Target, the protein Ah24 from the plant order Caryophyllales (the sequence may be one domain of it): MAEIEAQVYSVEDKNADHDKIKSDSKAKASNTVDLRTSCTNLTAKLVRRLEKEHFWAGRAVTVLSAIAPGTYGVPTQRGELPAGVKWGVAYADGPDSTARKWVVAFDTAAQKAYAEAGPTGPIDWNVVEVKLGFSGSKTEVEDPILGGKCTDEIDGLNAWATFR
Starting binder, a nanobody: QVQLQESGGGLVQAGGSLRLSCAASGSDFIFDLMGWYRQAPGKQRELVAHSTSDGDTNYADSVKGRFTISRDNAKNTVYLQMNSLKPEDTAVYYCNAILERPRGEAPRYWGQGTQVTVSS

Predicted starting complex, target first:
Amino acid sequence: MAEIEAQVYSVEDKNADHDKIKSDSKAKASNTVDLRTSCTNLTAKLVRRLEKEHFWAGRAVTVLSAIAPGTYGVPTQRGELPAGVKWGVAYADGPDSTARKWVVAFDTAAQKAYAEAGPTGPIDWNVVEVKLGFSGSKTEVEDPILGGKCTDEIDGLNAWATFR
Amino acid sequence: QVQLQESGGGLVQAGGSLRLSCAASGSDFIFDLMGWYRQAPGKQRELVAHSTSDGDTNYADSVKGRFTISRDNAKNTVYLQMNSLKPEDTAVYYCNAILERPRGEAPRYWGQGTQVTVSS
């Protein structure tokens, strides 16, 4: 089976009106911020987005659905000041209960980055939000059960995550 | 200046075995991901196997149970033991290595390839 590279798609690309996009972009530029989130897969397996991204503030502009081993993608998010972008997303290296899961979350206004690694299963985004609130600008975690590792970081309107 | 050097390719009869090696030079760091790809004439390059520095592995379905990837981190070398070879395994085999960069891409490094030919 051929390896799939990183897959990124635009949330609003298919319906975009060229003239409308230019007009709307100009009107919103003074109050909007875009977060670029670089996600790198250093595991031996394809990782796929486990579920729809979670937003406390802002919205997805592009979505990173899958990342081949040794590749990366850069999903982007947009928010409005002063709240900016506050969001989370999860990836897994397989479809079943034995797969490893990585969750990352970021808050541009507070400059916080949170990560966790563990088995697949439901995500309580309210708990993730609380943990993000106690995080610094960088997190490094290891899952003691399945051995997954994650490092993430935020600096201004750039964020990074590495899955291992 | 990372360089990857493959060895161990050649001609073998179906059912036989070969062991490929790939030594990395130009870096003192242990690569996060090393692996093997192959490309047969007229086909796209495809993944054969990956190994992480921690020993996790993954294989293409077509080689599971027949091929084994292994690493010697002290020598910065990855191996591919190929057993029960079939004519369909005929290809140029490429070594691949990835070293994580802070706040950036994880650049891929490739070897020049080694020919494996399996005769019936």
């Amino acid at each position: 089976m051929a390896e799939i590279e990183a897959q990124v798609y635009s949330v609003e690309d298919k319906n975009a009106d060229h003239d409308k996009i230019k007009s709307d972009s100009k009107a919103k530029a003074s109050n909007t911020v875009d977060l670029r989130t670089s996600c790198t897969n250093l595991t031996a397996k394809l990782v796929r987005r486990l579920e729809k991204e979670h937003f406390w503030a802002g919205r997805a502009v592009t979505v990173l659905s899958a990342i081949a081993p040794g590749t990366y993608g850069v999903p982007t998010q947009r928010g409005e000041l002063p709240a900016g972008v506050k969001w989370g997303v999860a990836y897994a290296d397989g479809p079943d209960s034995t797969a490893r899961k990585w969750v990352v979350a970021f808050d541009t206004a507070a400059q916080k980055a949170y990560a966790e690694a563990g088995p697949t299963g439901p995500i309580d985004w309210n708990v993730v939000e609380v943990k993000l609130g106690f995080s610094g600008s960088k997190t490094e975690v290891e899952d003691p059960i399945l051995g997954g590792k994650c490092t993430d970081e935020i600096d201004g309107l750039n964020a990074w995550a590495t899955f291992r | 200046q990372v360089q990857l050097q493959e060895s161990g390719g050649g001609l073998v009869q179906a059912g036989g075995s070969l062991r490929l090696s790939c030594a990395a030079s130009g870096s003192d760091f242990i690569f996060d991901l090393m692996g093997w790809y192959r490309q047969a004439p007229g086909k796209q390059r495809e993944l054969v196997a990956h190994s992480t520095s921690d020993g996790d592995t993954n294989y293409a379905d077509s080689v599971k149970g027949r091929f084994t990837i292994s690493r010697d981190n002290a020598k910065n070398t990855v191996y591919l033991q190929m057993n029960s070879l079939k004519p369909e395994d005929t290809a140029v085999y490429y070594c691949n290595a990835i070293l994580e960069r802070p706040r950036g891409e994880a650049p891929r490094y490739w070897g020049q390839g080694t020919q494996v030919t399996v005769s019936s």

Both chains are numbered sequentially from their first residue. Every structure and every ranking below is computed; nothing here has been measured at the bench.

The site on Ah24 mixes strands and loops. One part is uncharged and fairly small in its side chains: T40, L42, T43 and A44, together with P69, G70, T71 and Y72. Around it lie charged residues of both signs: the basic K45, R100, K149 and R164, and the acidic E153 and D155. W160 and T162 complete the surface.

The starting nanobody meets this site with all three of its variable loops. In CDR1, D32 forms a salt bridge with target R164 and also touches L42, while L33 rests against A44 and P69. In CDR2, H50 covers A44 and P69, T52 sits on T43 and A44, and N58 lies against A44 and K45. Two acids in the same loop, D54 and D56, pair with target K149 and R100. In CDR3, I98 meets G70, E100 bonds with T162 and R164, and R103 forms salt bridges with E153 and D155 while lying against W160. Each step below makes one mutation in the best design so far, and only a mutation that ranks better is carried forward.

## Step 1: A106F

The mutation replaces a small CDR3 alanine with phenylalanine, and it ranks worse than the starting design. A106 sits near target T40 and L42 but makes only slight contact with them, so there seems to be room for something larger. With F106, however, the predicted placement is too uncertain to read contacts from. A plausible reason is that the bulky aromatic ring is more than this spot can take. The starting design remains the best so far.

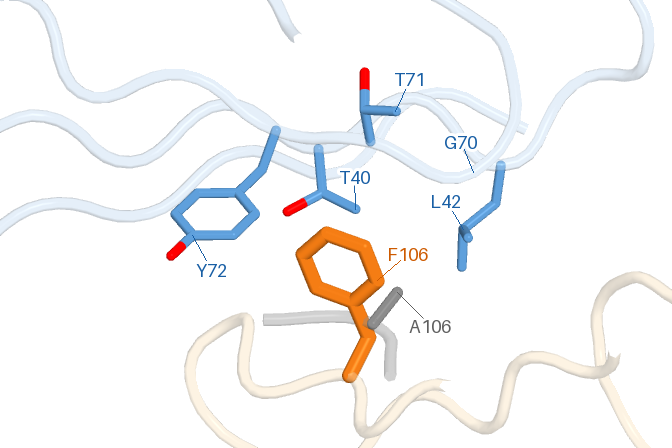
Close-up of A106F, with the old side chain in gray, the new one in orange and target residues T40, L42, G70, T71 and Y72 in blue. Throughout, dashed lines are the polar contacts of just the one model drawn; only those that persist from model to model count as bonds in the text.

## Step 2: T52L

In CDR2, threonine becomes leucine. The variant scores below the best design so far. T52 is a small, partly polar residue resting on target T43 and A44, which are small themselves. Leucine is larger and has no hydroxyl, and with it the prediction no longer gives a placement that can be trusted. Perhaps the extra bulk fits poorly here, though no reliable new contacts are available to confirm it. T52 stays.

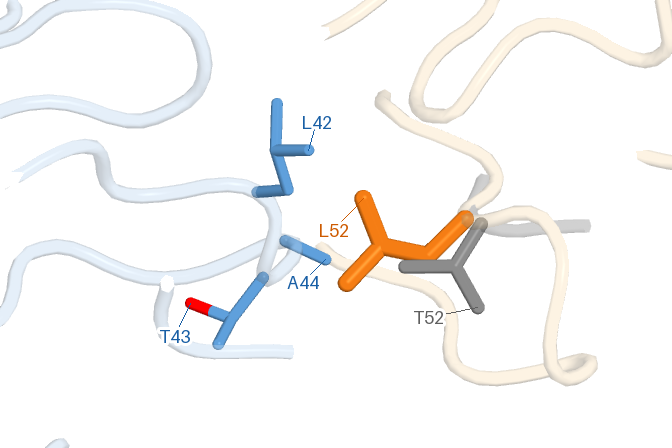
Close-up of T52L, laid onto the earlier design's pose, with target residues L42, T43 and A44.

## Step 3: R103N

This mutation exchanges a CDR3 arginine for asparagine, and the result ranks far worse. R103 does several jobs in the best design so far: its positive charge pairs with target E153 and D155, its side chain lies against W160, and its backbone hydrogen-bonds to W160. Asparagine is shorter and carries no charge, so it cannot form those salt bridges. Losing them is the likely reason for the large drop, and the predicted complex becomes too uncertain to interpret. R103 is retained.

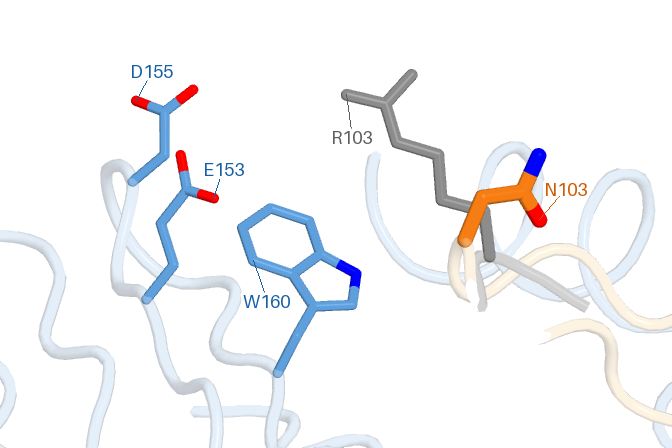
Close-up of R103N, with target residues E153, D155 and W160.

## Step 4: A106I

Position 106 comes up again, this time with isoleucine in place of alanine. The mutant ranks better and becomes the best design so far. Where A106 made only slight contact with T40 and L42, I106 settles firmly against target T40 and Y72. Isoleucine is greasy and larger than alanine but smaller than phenylalanine, so an intermediate size may be what suits this spot. From here on, the design carries I106.

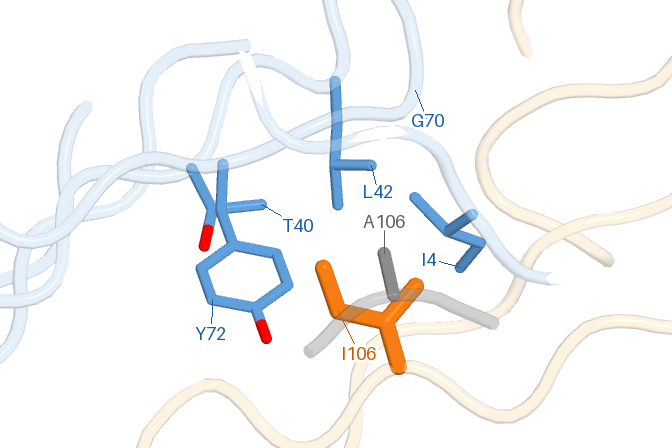
Close-up of A106I, with target residues I4, T40, L42, G70 and Y72.

## Step 5: D32E

Aspartate in CDR1 becomes glutamate, which keeps the negative charge and lengthens the side chain. Predicted binding is greatly reduced. D32 forms a salt bridge with target R164 and touches L42. Glutamate could in principle pair with the same arginine, yet no trustworthy placement emerges. Since the charge is unchanged, the added length is the natural suspect: the spacing here may be tight. The design with D32 and I106 still leads.

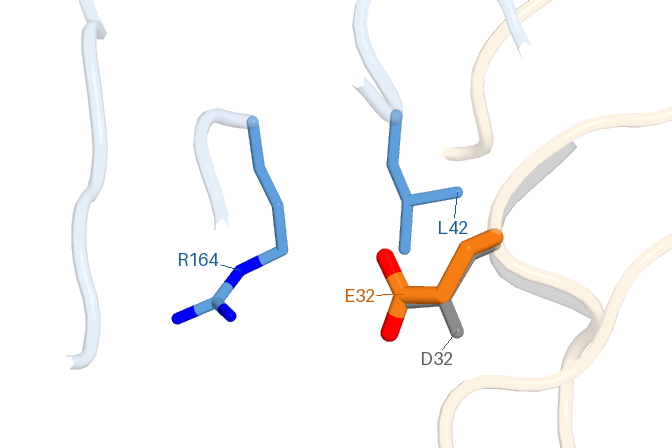
Close-up of D32E, with target residues L42 and R164.

## Step 6: G104P

Here a CDR3 glycine, next to the important R103, is replaced by proline. The variant ranks worse. G104 has only light contact with target T40 and W160, whereas P104 lies against R36 and V74, and the whole binder shifts on the target. Y37 of the binder gains side-chain hydrogen bonds to the backbone of P69 and G70, and L33 now reaches L42. In exchange, D32 loses its salt bridge with R164, and both L33 and H50 come away from P69. Glycine is flexible and proline is rigid, which may be why the loop cannot keep its earlier arrangement. G104 stays.

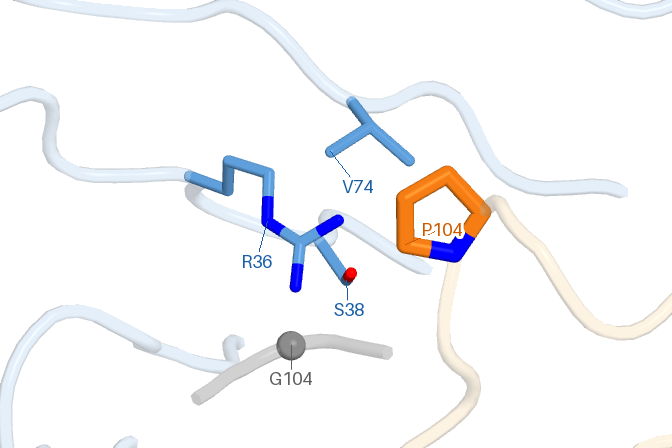
Close-up of G104P, with the old binder laid onto the new pose and target residues R36, S38 and V74.

## Step 7: N58W

Asparagine in CDR2 gives way to tryptophan, and the mutant scores below the best design so far. N58 uses its side chain to hydrogen-bond to the backbone of target A44, and it also lies against A44 and K45. W58 covers A44 and P69 instead, but that hydrogen bond is gone. The binder shifts as well: L33 trades P69 for L42, I98 leaves G70, and I106 leaves Y72. A large aromatic side chain probably disturbs a spot suited to a compact polar one. N58 remains.

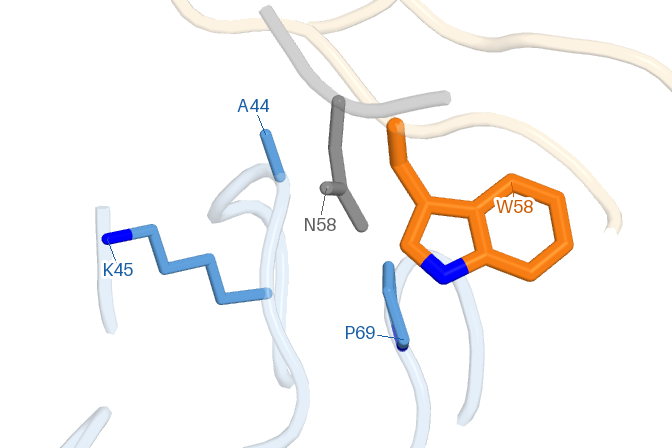
Close-up of N58W, with target residues A44, K45 and P69.

## Step 8: R103K

Lysine replaces arginine at position 103, so the positive charge is preserved. Even so, the variant ranks worse. K103 keeps the salt bridges with target E153 and D155, the backbone hydrogen bond to W160 and the contact with W160's side chain. The losses appear elsewhere: the pose shifts, L33 leaves P69 and I106 leaves Y72. Charge alone therefore does not seem to be enough here, and arginine's larger, flatter head group may hold the loop better. R103 stays in the design.

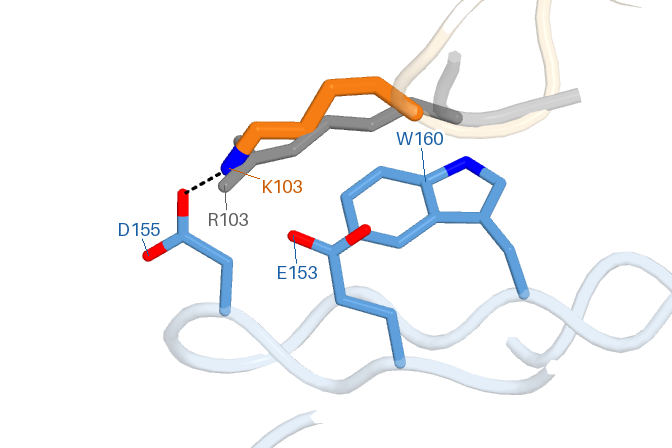
Close-up of R103K, with target residues E153, D155 and W160.

## Step 9: I98L

This is a gentle change on paper, one greasy CDR3 residue for another of the same size. It ranks far worse. I98 rests against target G70, and with L98 the predicted placement can no longer be relied on. The contacts do not explain so large an effect. The two side chains differ only in where they branch, so shape may matter here, but that is a guess. I98 is kept.

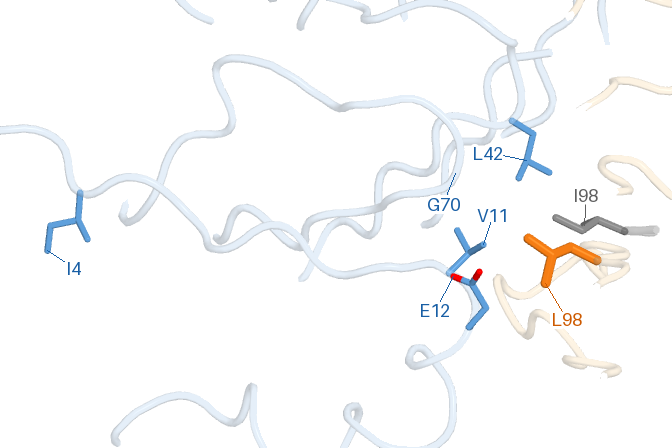
Close-up of I98L, with target residues I4, V11, E12, L42 and G70.

## Step 10: I106R

Position 106 is tested with a long, positively charged arginine, and predicted binding is greatly reduced. I106 lies against target T40 and Y72, neither of which carries a charge to pair with arginine. No dependable placement is predicted for R106. A charged side chain is probably a poor replacement for a greasy one in these surroundings. The best design so far keeps I106.

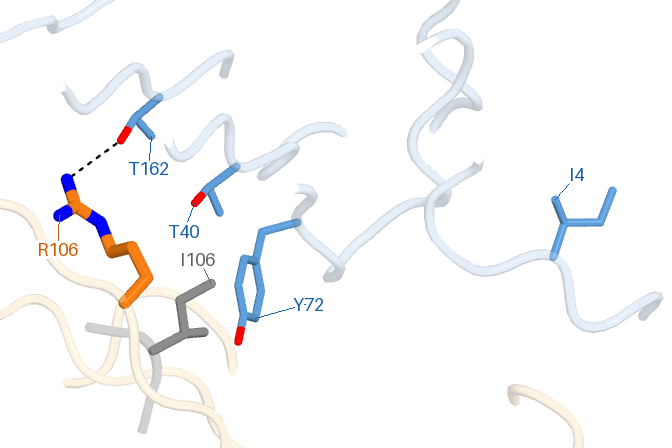
Close-up of I106R, with target residues I4, T40, Y72 and T162.

## Step 11: R108K

Arginine near the end of CDR3 becomes lysine, and the mutant ranks better, making it the new best design so far. The contacts give little explanation. R108 touches target E5 only lightly, and K108 shows no lasting contact of its own in this prediction. The one visible gain is at a distance, where L33 now also meets L42. The design goes forward with I106 and K108.

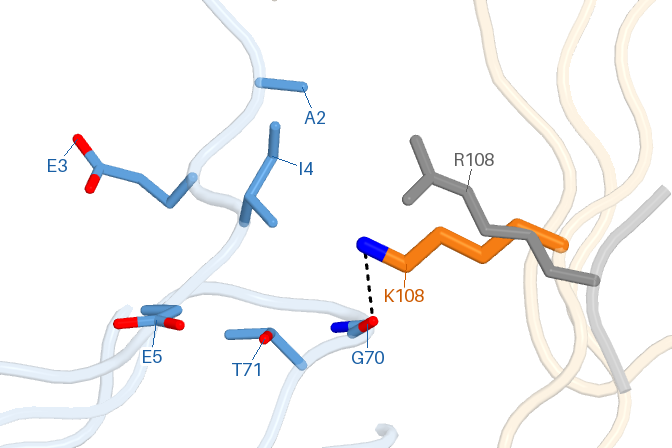
Close-up of R108K, with target residues A2, E3, I4, E5, G70 and T71.

## Step 12: P102R

Next to R103 in CDR3, proline is exchanged for arginine. The variant scores above its predecessor and takes over as the best design so far. Neither P102 nor R102 has a steady contact with the target, and the one listed change is a loss: the backbone of R103 no longer hydrogen-bonds to W160. The contacts therefore leave this improvement unexplained. R102 joins I106 and K108.

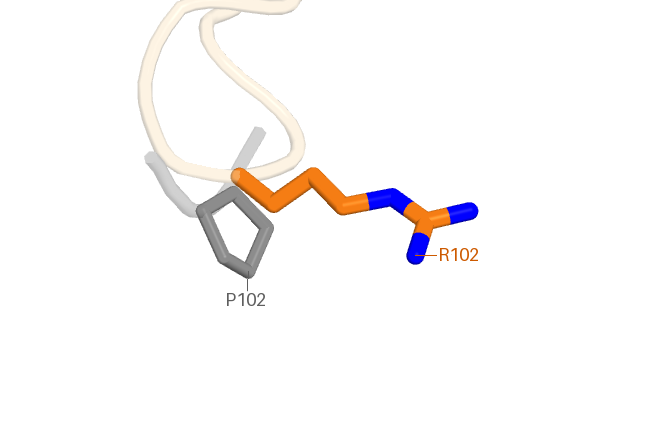
Close-up of P102R, where no target residue is close enough to be drawn.

## Step 13: E100P

Glutamate in CDR3 is replaced by proline, and the result ranks far worse. E100 hydrogen-bonds to target T162, lies against it and forms a salt bridge with R164. Proline has neither charge nor a polar side chain, so it can replace none of that bonding, which likely accounts for much of the fall. The prediction for P100 is too unsure to show what takes its place. E100 stays.

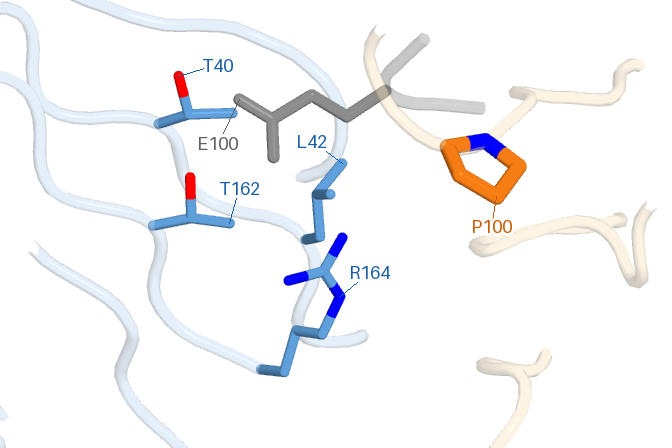
Close-up of E100P, laid onto the earlier design's pose, with target residues T40, L42, T162 and R164.

## Step 14: K108Y

Position 108 now goes from lysine to tyrosine, and the variant ranks far worse. In the best design so far, the side chain of K108 hydrogen-bonds to the backbone of target G70. Y108 turns to different residues, lying against V11 and E12 and hydrogen-bonding to the backbone of E12. The pose moves with it. R103 regains its backbone hydrogen bond to W160, but N58 leaves K45, I98 leaves G70, and I106 swaps Y72 for V11. The new contacts apparently do not make up for those lost. K108 is retained.

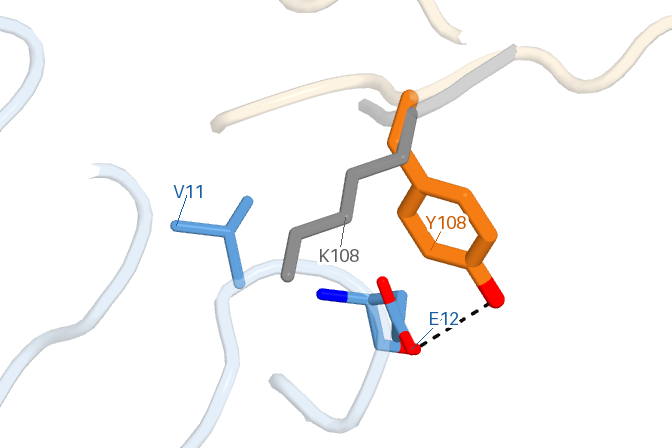
Close-up of K108Y, with the old binder laid onto the new pose and target residues V11 and E12.

## Step 15: N58K

Lysine takes the place of asparagine at CDR2 position 58. The mutant ranks worse. N58 hydrogen-bonds to the backbone of target A44 and rests against A44 and K45; K58 keeps only the contact with A44. Placing a positive charge near K45, which is also positive, is probably unfavorable. The best design so far is unchanged.

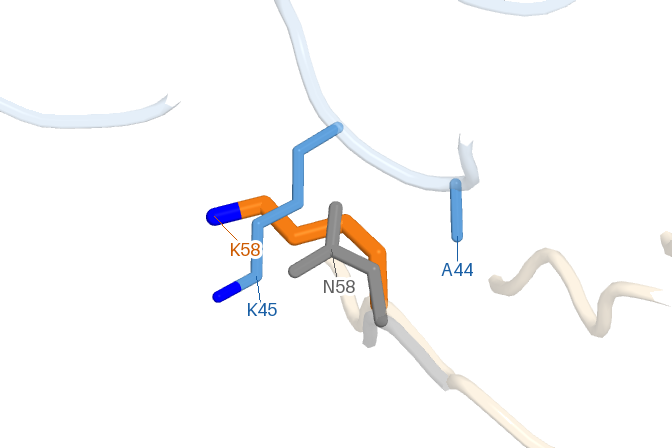
Close-up of N58K, with target residues A44 and K45.

## What this target wants from a binder

The overall best is the design from step 12, which carries A106I, R108K and P102R.

Final binder: QVQLQESGGGLVQAGGSLRLSCAASGSDFIFDLMGWYRQAPGKQRELVAHSTSDGDTNYADSVKGRFTISRDNAKNTVYLQMNSLKPEDTAVYYCNAILERRRGEIPKYWGQGTQVTVSS

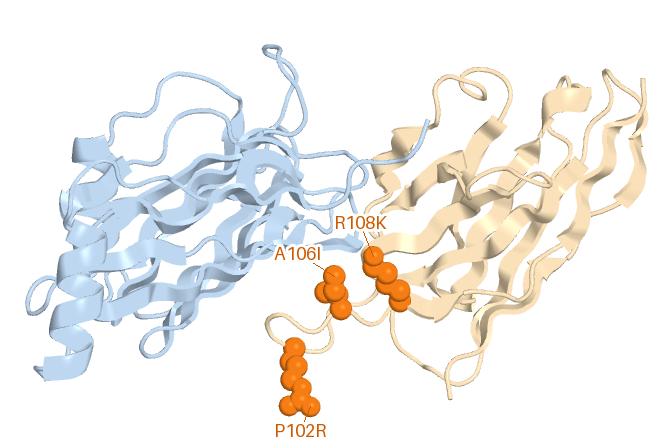
The whole final complex, with the target in pale blue, the binder in pale orange and the side chains that differ from the start as orange spheres.

This design ranks far better than the starting one, although its predicted interface is only moderately confident, and whether it truly binds is unknown.

The predictions favor matching charge to charge around the edges of the site. Binder positions 32 and 100 face target R164 and call for acids: aspartate at 32, where even glutamate fares far worse, and glutamate at 100, where proline does. Position 103 faces E153 and D155 and favors arginine, with lysine worse and uncharged asparagine far worse. D54 and D56 pair with K149 and R100, but no step tests them, so keeping them is only a sensible default. The same holds for L33 and H50, which cover P69.

Over the uncharged part of the site, the predictions favor a fitted side chain over simply a bigger one. Position 106, near T40 and Y72, does best with isoleucine; phenylalanine, alanine and arginine all rank lower. Position 98, at G70, favors isoleucine over leucine. Position 52, on T43 and A44, favors threonine over leucine. Position 58 favors asparagine, which bonds to the backbone of A44, over tryptophan or lysine.

Two gains come with less of a lesson. Lysine at 108 outranks both arginine and tyrosine, and it reaches the backbone of G70 in the final design, though not when first introduced. Arginine at 102 helps without touching the target. What the predictions advise against is a rigid proline at 100 or 104, a charge placed at 106, and bulk at 52 or 58.